Designing a minibinder against an FHA domain-containing protein

The target is an FHA domain-containing protein from Chloroflexota.

Target sequence: MSKASEYPAVVILDGDMAGQHFILDNEMTTVGRDDICDIVIPNRRISRQHIALKRLPDDSYLVQDLESKNGTWHNGNRLEGSRELNDGDEIHLGLSVRLRYIGSGITAPVTQDLPDVIPSAAFRGRLKIDTEARRVFVNNDELDPPLSLPQYRLLEMLYTNSHRVCTREEVVEVVWPEAMGEGVSEQAIDALVRRLRDRLAEADNDWQYIITVRGHGFRLDNPQD

Starting binder sequence: SNYKFPPINWAGKSAQVLQNFLAFAKEKLAEAIAEGDSEDAREVRYEHRMNIRLIKEELAKLQ

The two are predicted to dock like this:
């Protein structure tokens, strides 16, 4: 019997953040335009705090509209108060952004309707990360499907520290901050790195981005120009 | 394209869902018209007119 993924997620279906995948692992996750939200969507038609996703005792989630200006729809029906989410449910934030709820143990699908609306690269690099939108580009093609949260955290850390080697201890602190001091094996770290390498190789089989520095940790090798 | 948030894709929605959103978009357009000619109100009117058009196109496919 295989072990399934332990956390549900939401996927943004529209706009510059389309395909971004957010693991739901807290009692409450807020979504809105304000940077205090757990999931920040910088769209003027979304309320500062638009919805809350609240964990139920069975680890599923309910969605609650936070008196948003432009409303919230659950599967095409106006949300009044709160509603329990089922796998595959679609949440509209006004007329501007759709979210899809993915139940635990299910891999998040990436919509093929994603617009090819990517700003010209502000950075020169074979690998580019828009850290504000949590979007990853390899040779100017956005990764599809999006990285898991652990994979993204690892890649972002290596990207912002590309001038040095990041230690295995730093990987644990950044990727699994909730597991500090306990429970993260060397095998879990190695498996994560392998999966991230595989995802990057699928997008770019001609370059090895993640370098293992034996006895020290990992480093990003990202050509500039 | 430099659009951060292009219009969402209305394809695949039921006629009732499309009509729900059409009514809402018309209501928001009327509100933006009543707000006058600020740059924001003009942007809001444009956005809702575009959504209304796109939703009507999807409804027409269901006839």
């Amino acid at each position: 019997m295989s072990k399934a993924s332990e956390y549900p997620a939401v996927v943004i279906l529209d706009g510059d953040m389309a395909g971004q995948h957010f693991i739901l692992d807290n009692e409450m996750t807020t979504v809105g335009r304000d940077d205090i939200c757990d999931i920040v969507i910088p769209n003027r038609r979304i309320s500062r705090q638009h919805i809350a996703l609240k964990r139920l005792p069975d680890d599923s989630y309910l969605v609650q509209d936070l008196e948003s200006k432009n409303g919230t729809w659950h599967n095409g029906n106006r949300l009044e108060g709160s509603r329990e989410l089922n796998d595959g449910d679609e949440i509209h934030l006004g007329l501007s952004v759709r979210l899809r709820y993915i139940g635990s143990g299910i891999t998040a699908p990436v919509t093929q309707d994603l617009p090819d609306v990517i700003p010209s690269a502000a950075f020169r690099g074979r690998l580019k990360i828009d850290t504000e939108a949590r979007r990853v580009f390899v040779n100017n093609d956005e990764l599809d499907p999006p990285l898991s949260l652990p994979q993204y955290r690892l890649l972002e850390m290596l990207y912002t520290n590309s001038h040095r080697v990041c230690t295995r201890e730093e990987v644990v602190e950044v990727v699994w901050p909730e597991a500090m001091g306990e429970g993260v094996s060397e095998q879990a770290i190695d498996a994560l790195v392998r999966r991230l390498r595989d995802r990057l190789a699928e997008a770019d089989n001609d370059w090895q981005y993640i370098i293992t520095v034996r006895g020290h940790g990992f480093r990003l090798d990202n050509p500039q120009d | 394209s430099n659009y951060k948030f292009p219009p969402i894709n209305w394809a695949g929605k039921s006629a009732q869902v499309l009509q729900n959103f059409l009514a809402f978009a018309k209501e928001k357009l009327a509100e933006a018209i009543a707000e006058g000619d600020s740059e924001d109100a003009r942007e809001v009117r444009y956005e809702h007119r575009m959504n209304i058009r796109l939703i009507k196109e999807e409804l027409a496919k269901l006839q």

All complexes here are computed models, and the binding outcomes drawn from them are predictions rather than measurements.

Problem 1. Should N9D+K13Y take priority over the starting design when choosing binders to make?

Solution. Yes, predicted binding rises. The binder's loop residue K13 forms a salt bridge with target E90 but sits near the like-charged R98. Y13 hydrogen-bonds to target E90, H92 and R98 and rests against H92, plausibly trading repulsion for a better fit. Binder position 9 only grazes target R98 either way, though neither replacement is tested alone. This variant becomes the reference, the best design so far, on which the next round builds.

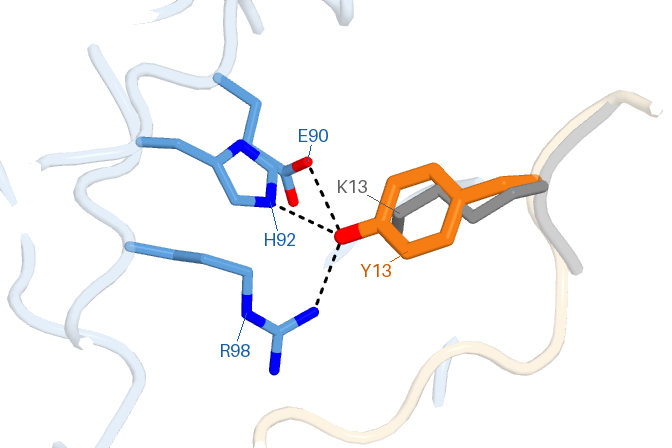
K13Y beside target E90, H92 and R98, with the old side chain gray, the new one orange and target residues blue. Throughout, dashed lines are the polar contacts of just the one model drawn; the discussion ignores those that don't recur across predictions.

Problem 2. Does the A25I+K28Y variant bind more tightly than the reference?

Solution. No, it is predicted to bind far less tightly. In the binder's first helix, A25 brushes target L95, while K28 hydrogen-bonds to target N70 and the K69 backbone. The variant has no reliable pose, so lost bonds and crowding by larger side chains are only possible explanations.

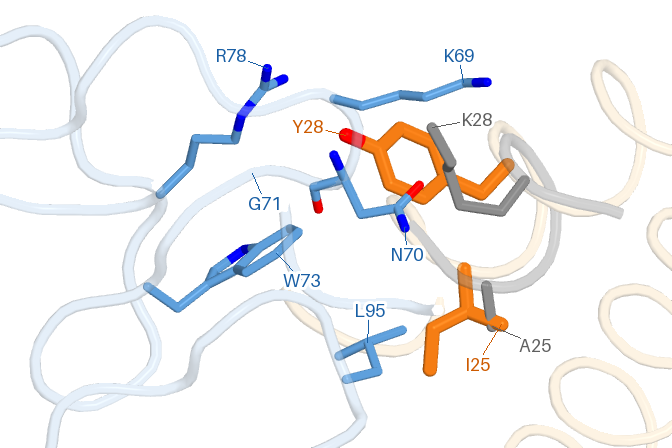
A25I+K28Y near target K69, N70, W73 and L95.

Problem 3. Does Y13V+F21Q make this a weaker or a stronger binder?

Solution. A much weaker one is predicted. Binder F21, in the first helix, lies against target W73, G76, H92 and L95. Glutamine probably suits that largely nonpolar patch poorly, and valine cannot supply the side-chain hydrogen bonds of binder Y13. The variant cannot be placed with confidence.

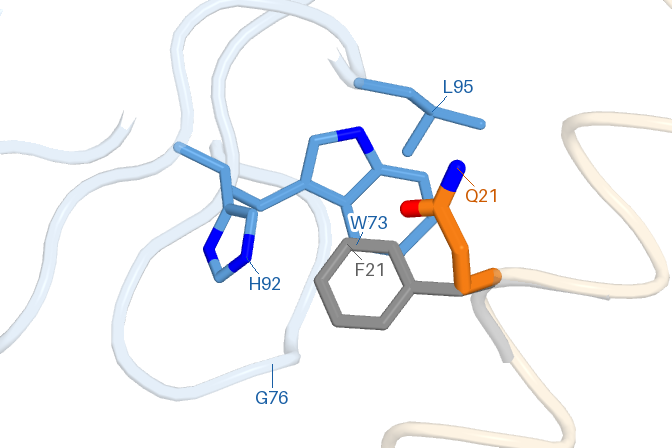
F21Q overlaid on the reference pose, with target W73, G76, H92 and L95.

Problem 4. After F21D+D40L, does the binder attach better than before?

Solution. No, it is expected to attach far less well. A charge replaces the binder's F21 ring, while D40 in the second helix gives up the charge that pairs with target R44 and R45. Either mismatch could explain why no dependable complex emerges.

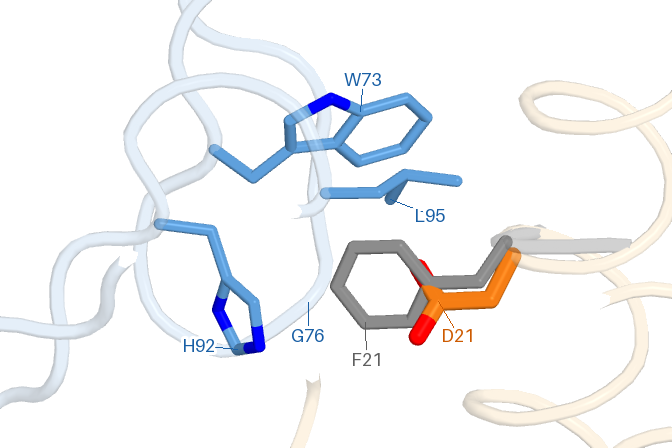
F21D overlaid on the reference pose, with target W73, G76, H92 and L95.

Problem 5. What happens to binding in the K4R+F5Y variant?

Solution. It is predicted to go up. Binder loop residues K4 and F5 touch the target in the starting design, but neither keeps a steady contact in the current reference. Y5 lies along target N43, R44 and R45 and hydrogen-bonds to the R44 backbone, which may anchor the loop. Binder R4 finds no lasting partner. Both replacements pass into the new reference.

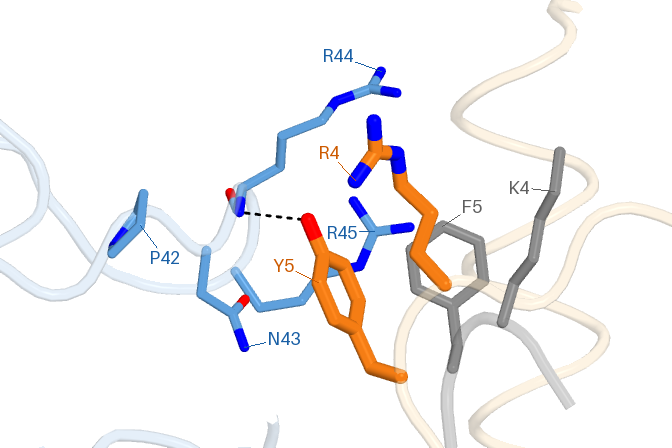
K4R+F5Y with target P42, N43, R44 and R45.

Problem 6. Should N20H+D40P be prioritized for making?

Solution. No, predicted binding falls sharply. Binder N20, in the first helix, hydrogen-bonds to the backbone of target G76, and binder D40 pairs with target R44 and R45. Histidine may miss that bond, while proline removes the charge and may distort the second helix. There is no trustworthy pose to confirm either idea.

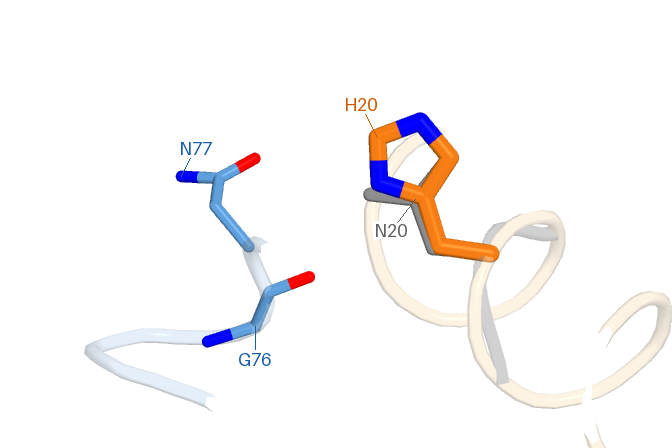
N20H overlaid on the reference pose, beside target G76 and N77.

Problem 7. Does R4S+N20Q bind the target more tightly than the reference does?

Solution. No, less tightly in the prediction. Binder position 4 has no stable contact before or after. The longer Q20 loses the bond to the target's G76 backbone and only skims G76, N77 and R78, suggesting that the amide's reach matters. The pose shifts and binder Y5 gains contact with target G15 and V97, evidently without making up the loss.

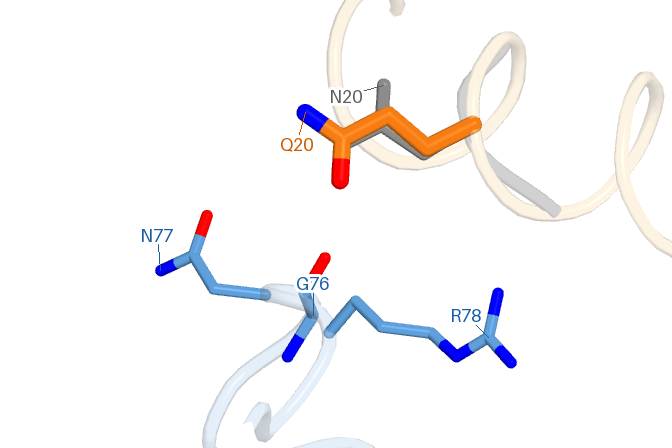
N20Q beside target G76, N77 and R78, with the old binder overlaid on the new pose.

Problem 8. Is the binder weaker or stronger with F21A+E43M?

Solution. It is computed to be far weaker. Alanine removes the ring that covers the target patch around W73 and L95, and methionine cannot keep the salt bridge from the binder's second-helix E43 to target R45. Both losses may contribute, but the variant's placement is uncertain.

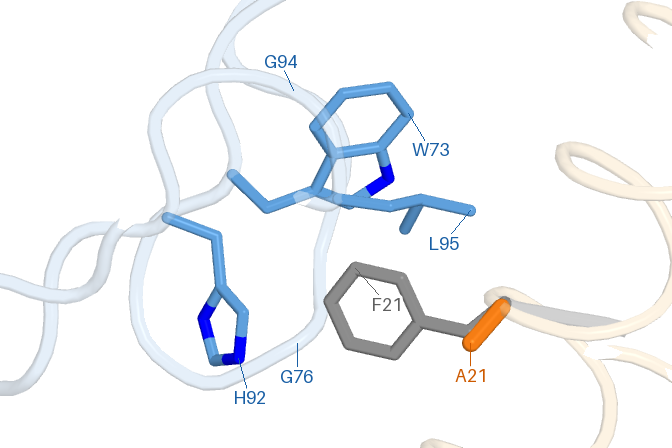
F21A overlaid on the reference pose, with target W73, H92 and L95.

Problem 9. Does the binder attach better after Y13D+V17L?

Solution. No, modelled attachment is much poorer, with no convincing pose. Aspartate removes the binder's Y13 ring and would bring a negative charge near target E90. Binder V17, in the first helix, sits against target G76, where leucine may be too large.

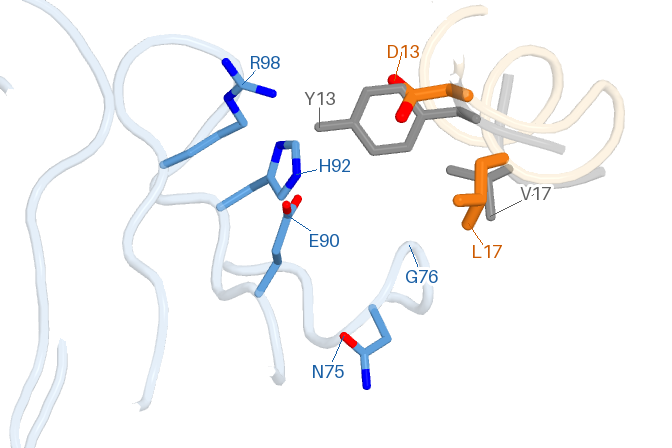
Y13D+V17L with target G76, E90, H92 and R98.

Problem 10. What does V17S+E47D do to binding?

Solution. Predicted binding drops steeply. Serine offers less nonpolar surface to target G76. Binder E47, in the second helix, forms a salt bridge with target R45, and aspartate keeps the charge but may not reach. Without a credible pose, both explanations remain guesses.

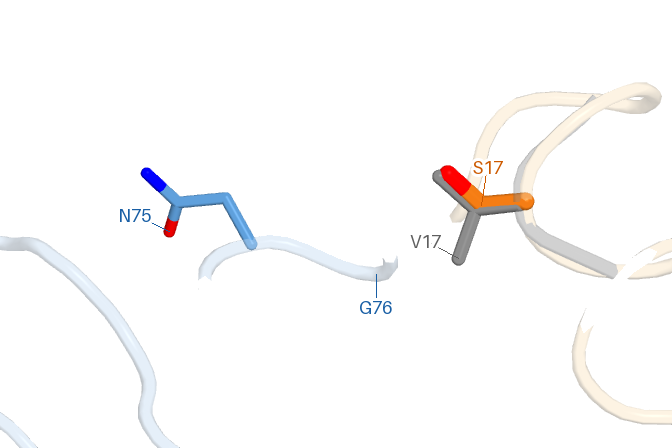
V17S overlaid on the reference pose, beside target N75 and G76.

Problem 11. Does F21K+K28R deserve priority among binders to make?

Solution. No, expected binding falls a long way, and the binder finds no clear placement. Lysine would put a charge on the target patch around W73 and L95. Arginine keeps the charge of binder K28, but its different shape may not preserve the bonds to target K69 and N70.

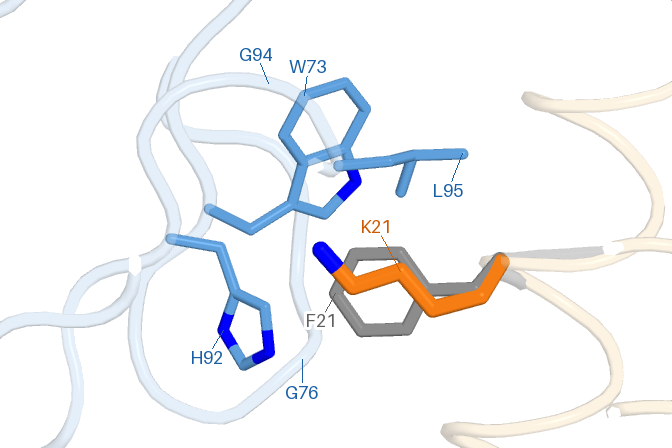
F21K overlaid on the reference pose, with target W73, H92 and L95.

Problem 12. Does the Y5F+H48S variant bind more tightly than the reference?

Solution. Yes, it is predicted to bind more tightly. The pose shifts, and binder F5, lacking the hydroxyl, settles among target D14, G15, M17, I41, N43 and V97. Binder Y3 now meets target M17 and P42, and binder R4 pairs backbone to backbone with target D16. In the second helix, S48 gives up the contact H48 makes with target L95, and elsewhere binder K28 loses its bond to the target's K69 backbone. The better-seated loop plausibly outweighs these losses, though either replacement could drive the shift. Both are carried into the new reference.

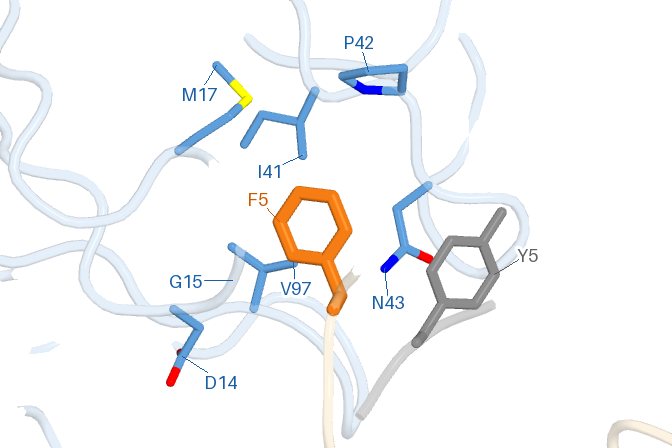
Y5F among target D14, G15, M17, I41, N43 and V97, with the old binder overlaid on the new pose.

Problem 13. Does D9W+E43F weaken or strengthen the binder?

Solution. It weakens predicted binding greatly. Binder F43 leans on target R44 but cannot reproduce the salt bridges E43 makes to the target's R44 and R45, a likely cost. The pose shifts, and binder W9, for all its size, only grazes target D14 and R98.

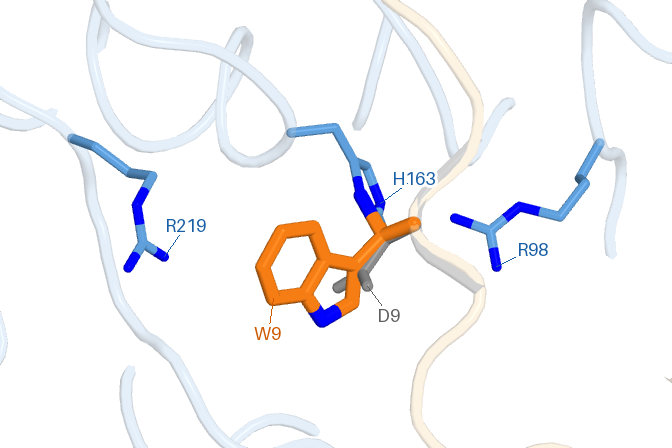
D9W with target R98, H163 and R219, with the old binder overlaid on the new pose.

Problem 14. After K28L+E43D, does the binder attach better than before?

Solution. No, it is modelled as attaching far less well. Binder L28 exchanges a hydrogen bond to target N70 for nonpolar contact with L95. The shorter D43 scarcely reaches target R44 and R45, suggesting that charge alone is not enough. Binder W10 also loses its contact with target H92.

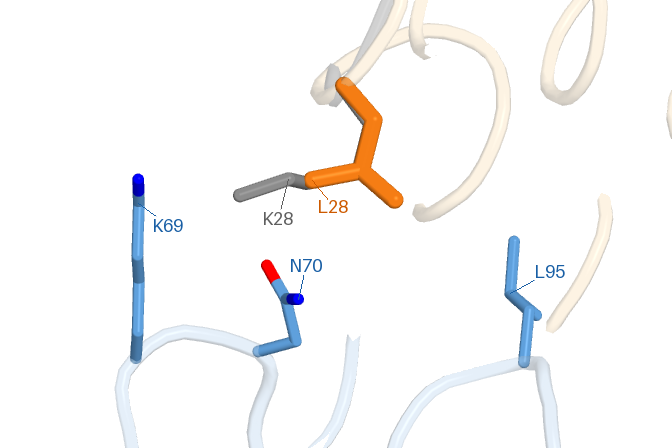
K28L near target K69, N70 and L95.

Problem 15. What happens to binding with D9I+F21W?

Solution. It is expected to go down heavily, and no reliable pose emerges. Binder D9 makes only glancing contact with target R98, so suspicion falls on binder position 21. Tryptophan is aromatic too, but may be too bulky for the space phenylalanine fills.

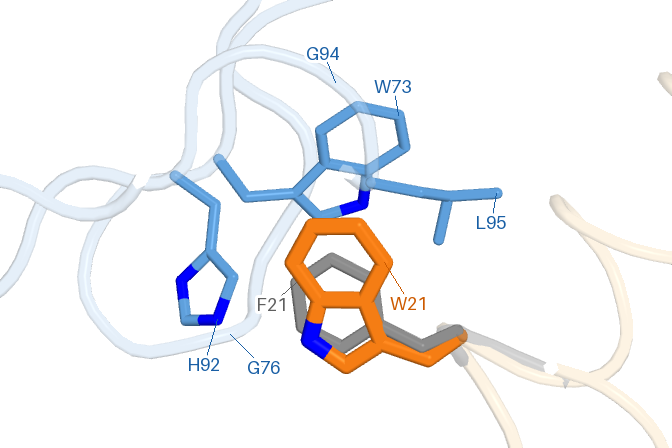
F21W overlaid on the reference pose, with target W73, H92 and L95.

Problem 16. Should K28Q+N51T be made ahead of the reference?

Solution. No, computed binding falls. Binder Q28 merely brushes target N70 and L95, losing lysine's hydrogen bond to N70. That seems the likelier cause, since position 51 in the binder's second helix hardly meets target L95 with either side chain.

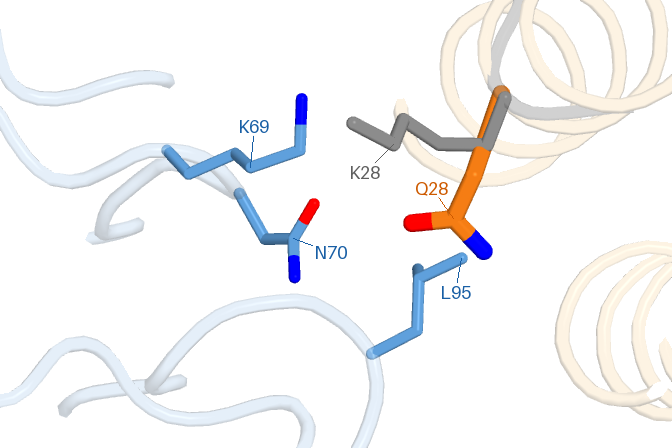
K28Q near target K69, N70 and L95.

Problem 17. Does F5A+F24Y hold the target more tightly than the reference does?

Solution. No, far less tightly by prediction. In the binder's first helix, Y24 keeps phenylalanine's contacts with target N70, W73 and L95 and adds a hydrogen bond to the N70 backbone. Binder A5, however, has no lasting contact, binder Y3 leaves target M17 and P42, and binder R4 loses its backbone pairing with target D16. The ring at position 5 appears to hold its neighbours in place.

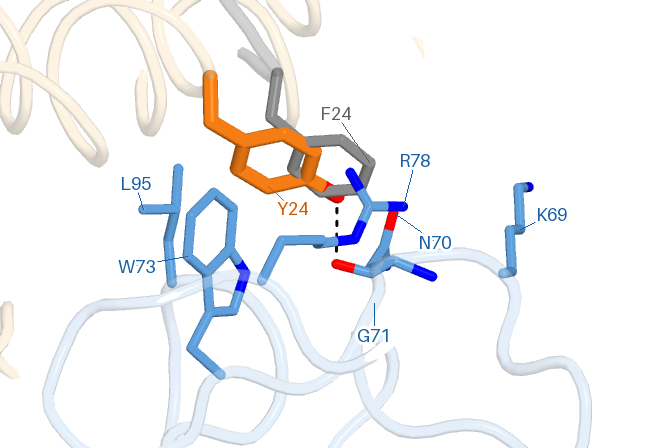
F24Y near target N70, W73 and L95.

Problem 18. Does R4K+D40E give a weaker or a stronger binder?

Solution. A weaker one is predicted. Binder K4 retains only a light touch on target D16, losing the backbone hydrogen bonds, and binder E40 forms its salt bridge with target K69 instead of R45. Binder E47 gains packing against target R45, while binder Y3 loses target M17. Either the loosened loop or the redirected acid could be responsible.

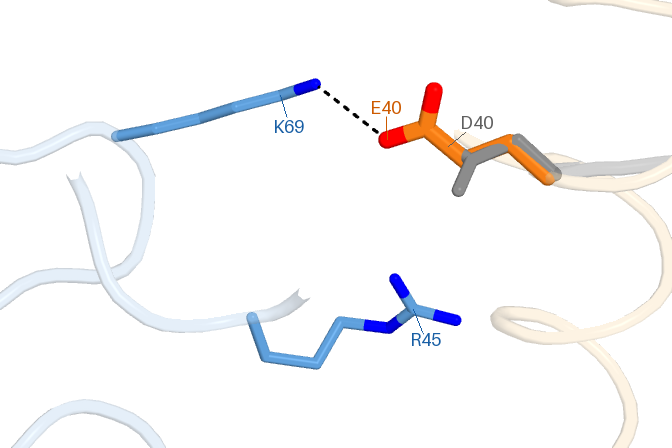
D40E with target R45 and K69, with the old binder overlaid on the new pose.

The best design overall comes from round 12. It carries K4R+N9D+K13Y+H48S, with position 5 back to phenylalanine, and is predicted to bind far better than the start, with a confidently modelled interface.

Final binder sequence: SNYRFPPIDWAGYSAQVLQNFLAFAKEKLAEAIAEGDSEDAREVRYESRMNIRLIKEELAKLQ

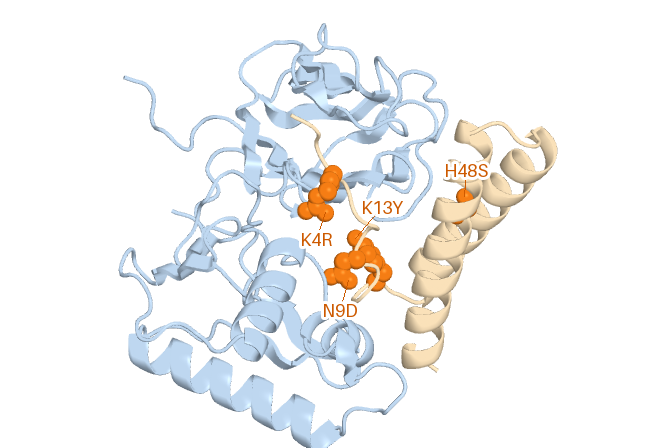
The final complex, with the target pale blue, the binder pale orange and side chains that differ from the start as orange spheres.

Because replacements come in pairs, preferences at single positions are inferences. In the binder's opening loop, the predictions favor a ring at position 5, in the final pose a phenylalanine against target M17, I41 and V97, with binder Y3 alongside and the R4 backbone bonded to target D16. Binder I8 and W10 cover target L95, and a neutral, hydrogen-bonding tyrosine at 13 suits target E90, H92 and R98.

On the binder's first helix, they favor V17 and N20 against target G76, F21 and F24 over target W73 and L95, and K28 reaching target N70. On the second, they favor the acids D40, E43 and E47 facing target R44 and R45. They disfavor stripping the ring from binder position 5 or 13, placing a small, polar, charged or bulkier residue at 21, exchanging N20 or K28, and neutralizing the three acids or altering their length.